# Fitting a nanobody to an ArsR family regulator

How can a binder cover greasy helical side chains while accommodating the charged ones around them? Burying nonpolar surface tends to pay, but taking water away from a charge is costly without a partner. An ArsR family transcriptional regulator from Propionibacteria-unrelated Propionivibrio poses this problem, with a site where helices meet an acidic loop and scattered arginines.

Target sequence: MTNADKRDNGACGCALSARGRALLFGLSSLNRLRVLYALEDEERCVGELVDALGLSQSLVSQQLGLLLDGKLVSARRSGRRTYYAIASPDLNALLKMALDTYRHS

Starting nanobody: QVQLQESGGGLVQPGGSLRLSCAASGSIFSRAIMGWYRQPPGKQREWVATIIRGVLANYADSVKGRFAISRDNAKNTVYLQMNDLKPEDTAVYYCNALRRRSSSWGQGTQVTVSS

All structures and outcomes here are computed, not measured in a laboratory. Numbering is sequential along each chain rather than by an antibody scheme, and residues are the binder's unless assigned to the target.

Initially, CDR2 lies against the target's helices, assisted by CDR1 and the framework, while CDR3 meets the loop. Each round mutates the best design so far, the incumbent.

## Round 1

What does G54->S/N58->D/R101->K do?

It is disfavored by the calculation. In CDR2, G54 has no steady contact and N58 rests against target R34; in CDR3, R101 grazes target E42. The variant cannot be placed reliably, so contacts do not explain the loss.

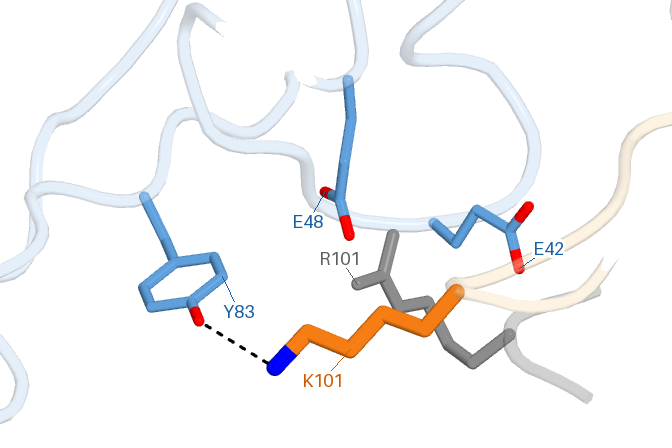
R101->K near target E42, E48 and Y83, with the old side chain gray, the new one orange and target residues blue. Each close-up shows one of several predicted models, with close polar atoms joined by dashes; the text follows the consensus of the predictions, so the two can differ.

## Round 2

How does N58->V/L98->S/R100->M fare?

It comes out behind in the prediction. Valine removes a polar amide beside target R34, serine shortens a CDR3 side chain lying against target A52, and methionine removes a charge near target E42. Without a dependable structure, the cause stays open.

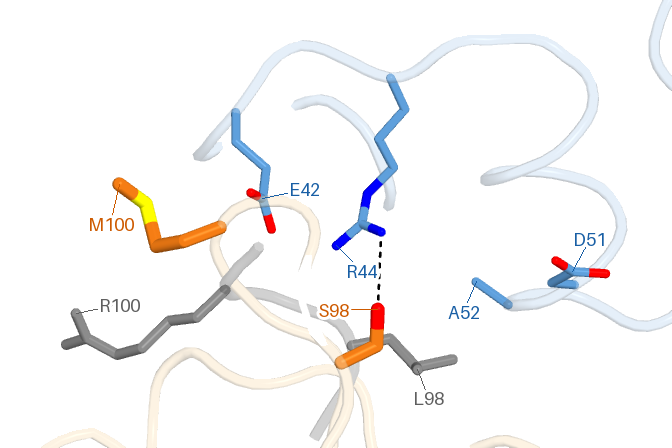
L98->S/R100->M with target E42, R44, D51 and A52.

## Round 3

What follows from A57->S in CDR2?

The calculation favors it, and it becomes the incumbent. Where alanine only brushes target R34, serine hydrogen-bonds to it through the backbone. The gain may therefore reflect a repositioned loop rather than a bond from the new hydroxyl.

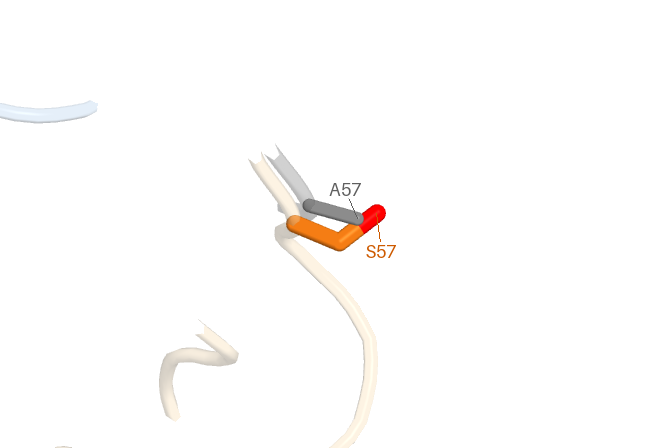
A57->S, with no target residue near enough to draw.

## Round 4

Does L98->R in CDR3 change anything?

The prediction is about level, so the incumbent stays. Arginine keeps contact with target A52 and reaches target D51, but loses the backbone hydrogen bond to target R44. The salt bridge with target E43 passes from R100 to R101, suggesting trades that roughly cancel.

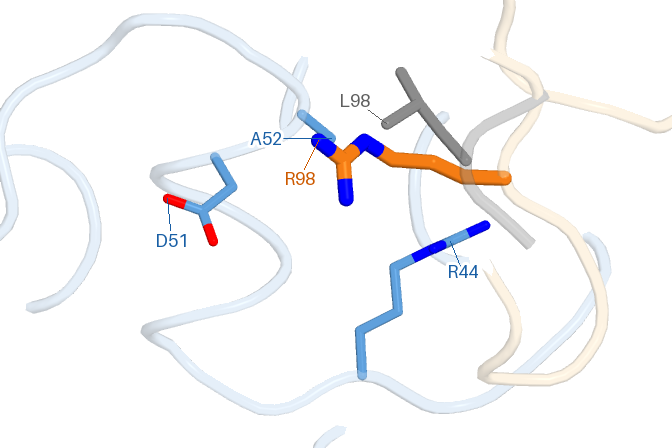
L98->R with target R44, D51 and A52.

## Round 5

What about N58->R?

It falls behind in the prediction. Asparagine sits against target R34 and hydrogen-bonds to the backbone of target L53. Arginine bonds to target G54 instead and brings its positive charge close to target R34, making repulsion a likely cost.

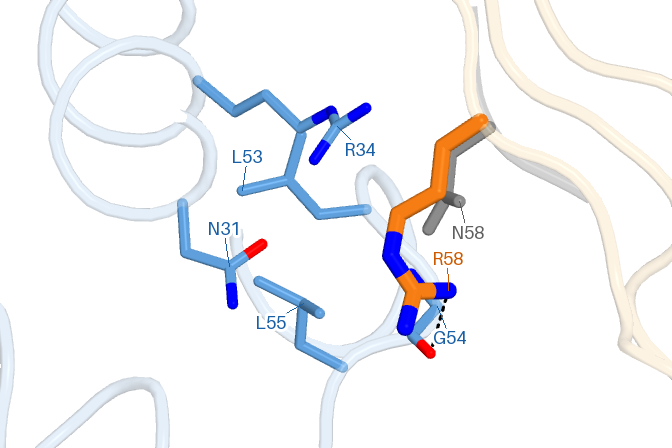
N58->R with target R34, L53, G54 and L55.

## Round 6

How does I33->V/L98->F/R99->Q compare?

It is strongly disfavored by the calculation. Valine trims CDR1's side chain against target A38, phenylalanine adds bulk by target A52, and glutamine removes a charge near target E42. No trustworthy placement emerges to separate these effects.

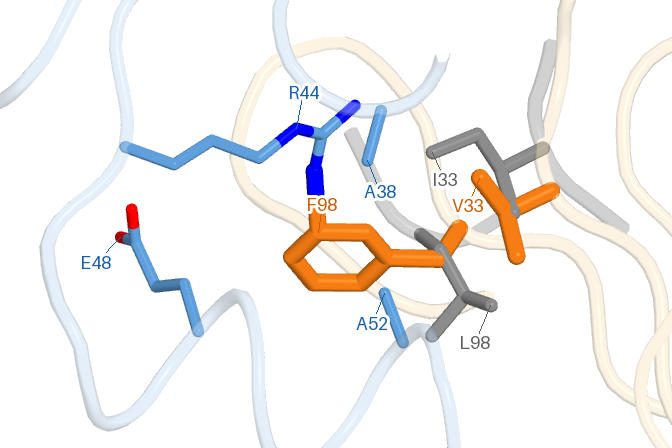
I33->V/L98->F with target A38, R44, E48 and A52.

## Round 7

What happens with I52->T in CDR2?

It comes out far behind in the prediction. Isoleucine lies against the aromatic target residue Y37, and threonine is smaller and more polar. Although the variant's position is uncertain, this single mutation suggests that nonpolar bulk matters here.

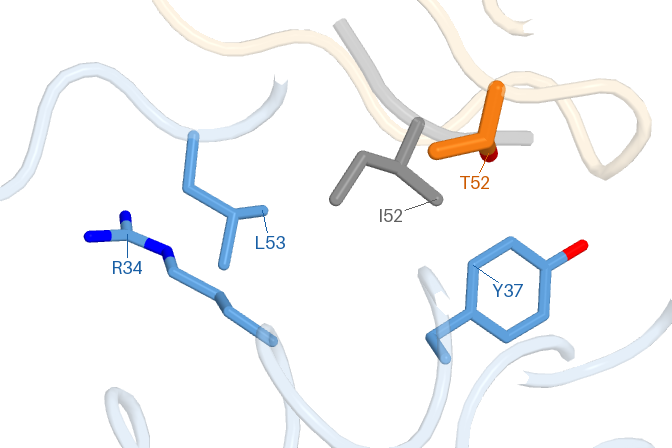
I52->T with target R34, Y37 and L53.

## Round 8

Where does R31->D/I33->W/S57->Y land?

Far behind in the prediction, with no reliable structure. In CDR1, aspartate puts an acid where arginine touches target D41, and tryptophan may overfill the space beside target A38. Whether position 57 keeps its backbone bond is unknown.

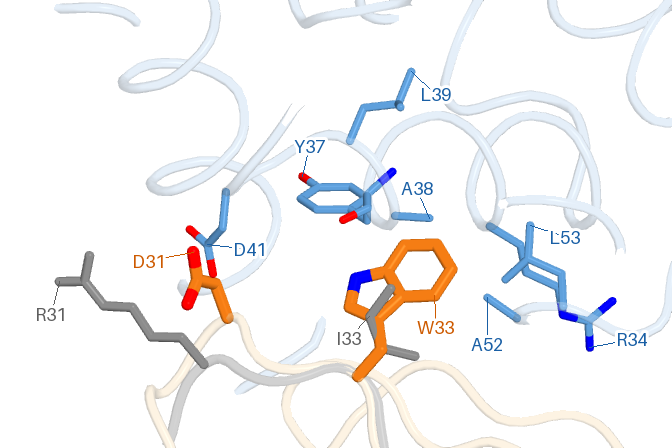
R31->D/I33->W, overlaid on the earlier design's pose, with target Y37, A38, D41 and A52.

## Round 9

What comes of I33->F/N58->H/R100->A?

The calculation disfavors it heavily. Rings replace the side chains beside target A38 and R34, and alanine cannot reproduce R100's salt bridge with target E43. Crowding and lost charge pairing are plausible, but the complex is too uncertain to tell.

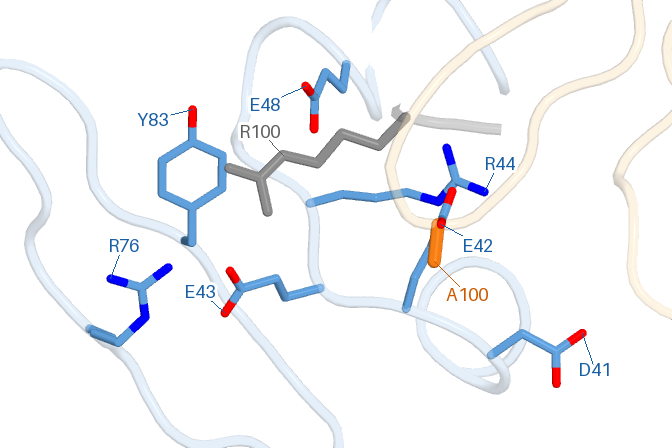
R100->A, overlaid on the earlier design's pose, with target E42, E43, E48, R76 and Y83.

## Round 10

What is the effect of I28->D/R31->K/R53->K?

It comes out ahead in the prediction, and all three mutations carry forward. In CDR1, position 28 makes no steady contact either way, while K31 still touches target D41 without arginine's closeness to the positive target K96. In CDR2, K53 pairs with target E40 and D41 instead of E40 and D100. Better charge placement may explain the gain, though no mutation is isolated.

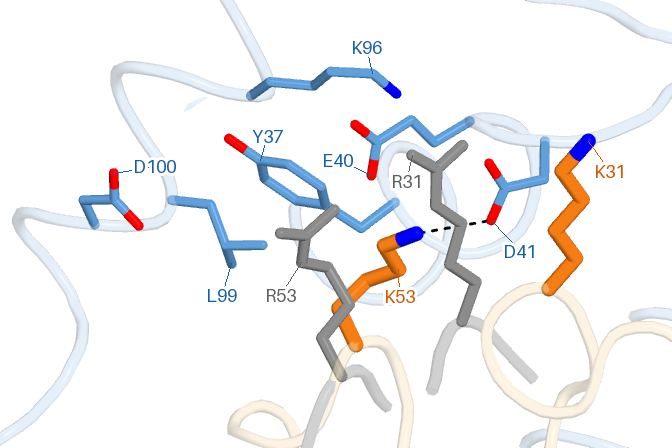
R31->K/R53->K with target E40, D41, K96 and D100.

## Round 11

How does T50->M/I52->M/R101->K turn out?

It is sharply disfavored by the calculation. In CDR2, M50 touches target L53 but gives up threonine's hydrogen bond to the backbone of target A52. M52 keeps isoleucine's neighbors, and K101 keeps the salt bridge with target E43. The missing bond is one suspect, methionine's flexibility another.

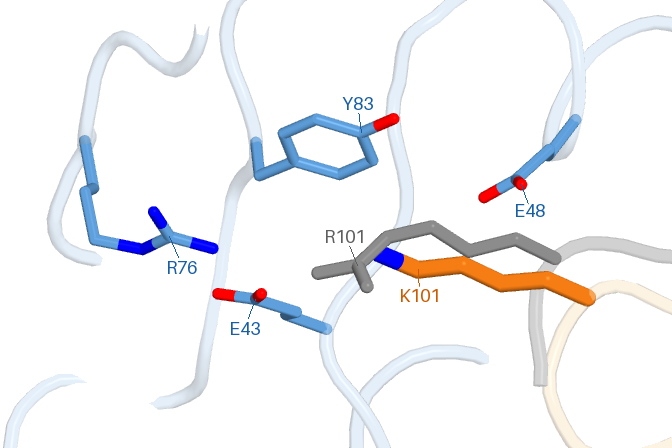
R101->K with target E43, E48, R76 and Y83.

## Round 12

And S30->A/I52->V/S57->N?

This comes out behind in the prediction. I52 touches target R34, Y37, A38 and L53, whereas the shorter valine reaches only the tyrosine. N57 preserves the backbone bond and CDR1's A30 loses only a glancing contact, so reduced packing at 52 seems the likeliest cause.

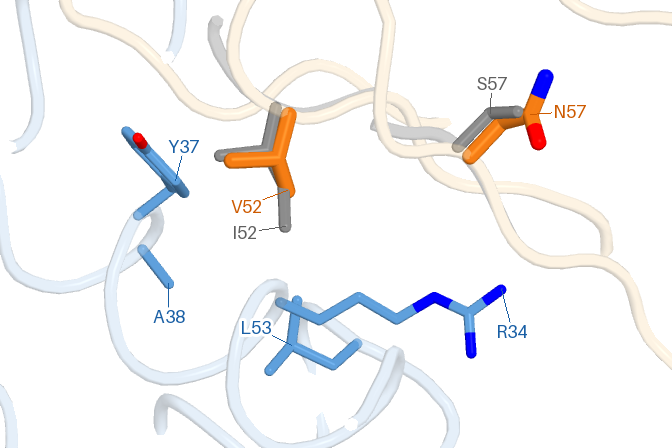
I52->V/S57->N with target R34, Y37, A38 and L53.

## Round 13

What does I33->P/S57->Y/L98->S bring?

The calculation disfavors it. P33 and Y57 retain their predecessors' contacts, while S98 exchanges packing against target R44 and E48 for hydrogen bonds to that arginine. Elsewhere, I52 leaves target A38 and R101 loses its salt bridge with target E43, so the cost may be indirect.

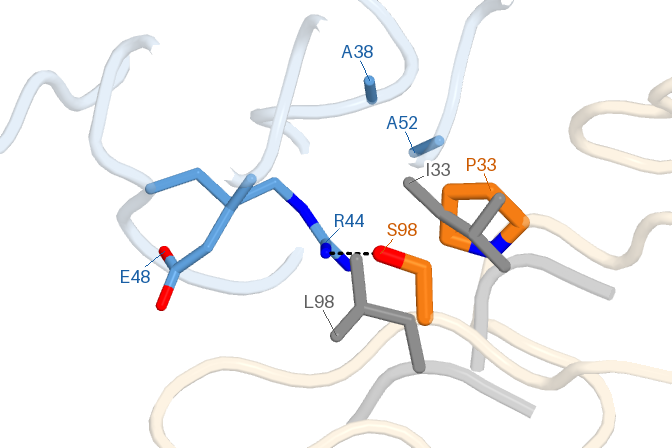
I33->P/L98->S with target A38, R44, E48 and A52.

## Round 14

How does CDR3 respond to L98->N/R99->Y/R100->E?

The variant finishes behind in the prediction. N98 hydrogen-bonds to target R44, but tyrosine forfeits R99's salt bridge with target E42. E100 keeps its backbone bond to that glutamate while adding negative charge, probably a poor match for an acidic loop.

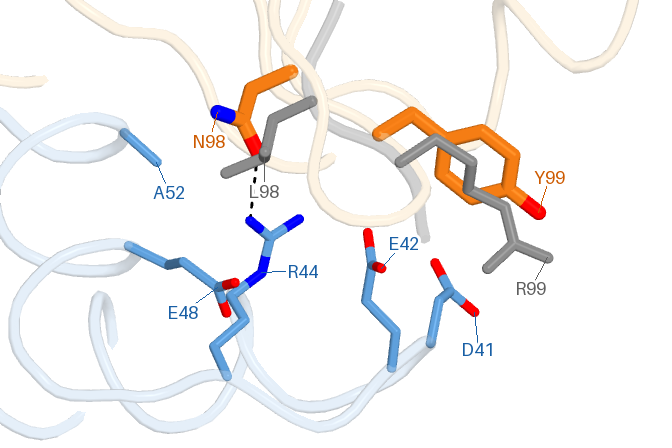
L98->N/R99->Y with target E42, R44, E48 and A52.

## Round 15

What results from G54->E/L56->I/L98->R?

It is favored by the calculation and becomes the incumbent. E54 forms a salt bridge with target R103, where glycine has no steady partner. I56 keeps target L33 and Y37 and adds target R34 and L99. R98 regains the backbone bond to target R44 and lies against target D51 and A52. Since L98->R alone is level in round 4, the CDR2 mutations may matter more, although the background differs.

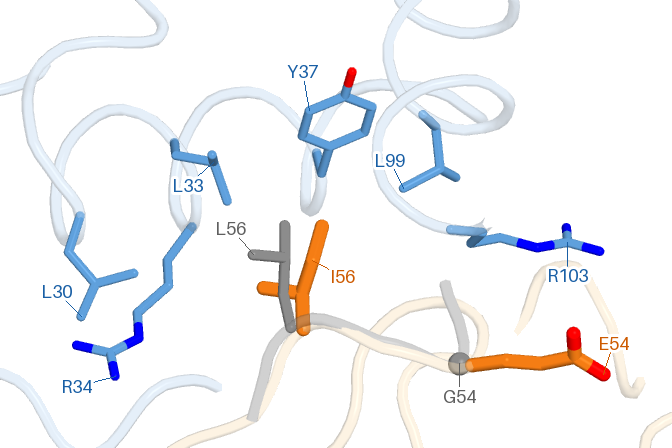
G54->E/L56->I with target L33, R34, Y37, L99 and R103.

## Round 16

Where does K53->R/I56->Y/R101->K stand?

It comes out far behind in the prediction. Positions 53 and 101 keep their charges, while tyrosine may be too large for I56's niche among target L33, Y37 and L99. With no credible placement, this remains conjecture.

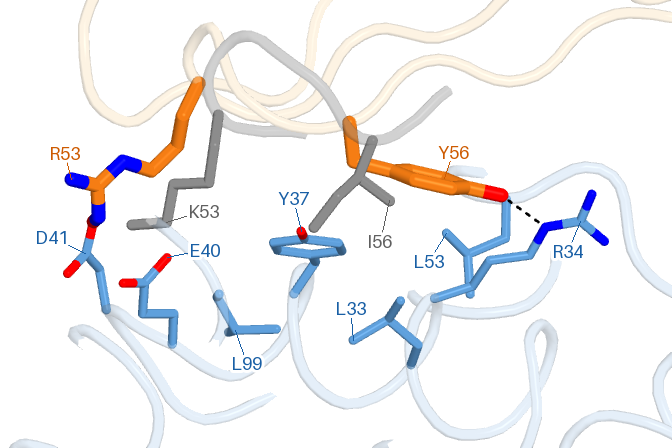
K53->R/I56->Y with target L33, Y37, E40, D41 and L99.

## What does this target want from a binder?

The best design, from round 15, comes out far ahead of the start in the prediction, with a moderately confident interface. It carries I28->D/R31->K/R53->K/G54->E/L56->I/A57->S/L98->R.

Final sequence: QVQLQESGGGLVQPGGSLRLSCAASGSDFSKAIMGWYRQPPGKQREWVATIIKEVISNYADSVKGRFAISRDNAKNTVYLQMNDLKPEDTAVYYCNARRRRSSSWGQGTQVTVSS

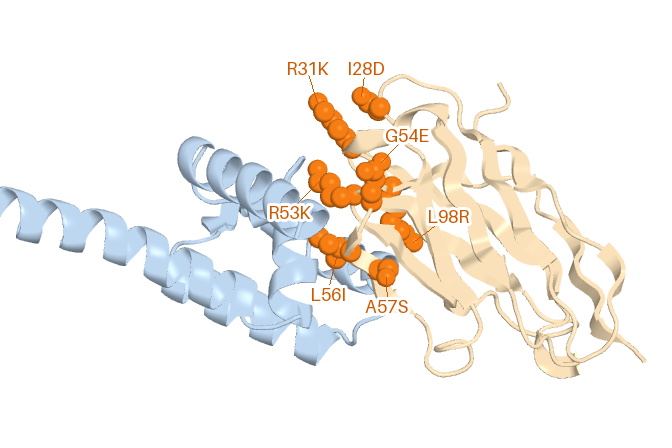
The final complex, with the target pale blue, the binder pale orange and side chains changed from the start as orange spheres.

The predictions favor a medium-sized aliphatic core, with I33, I52 and I56 covering the target helix around L33, Y37 and A38, and framework W47 against target L53. Around it, T50, N58 and framework Y37 hydrogen-bond to the target's backbone, while the backbone of S57 engages target R34.

At the rim they favor complementary charges: K53 for target E40 and D41, E54 for target R103, and an arginine-rich CDR3 for target E42 and E43.

The clearest things they disfavor are threonine at 52 and arginine at 58. Less certainly, because these come with other mutations, they argue against aromatic rings at 33 or 56, losing T50's hydroxyl, and stripping positive charge from CDR3.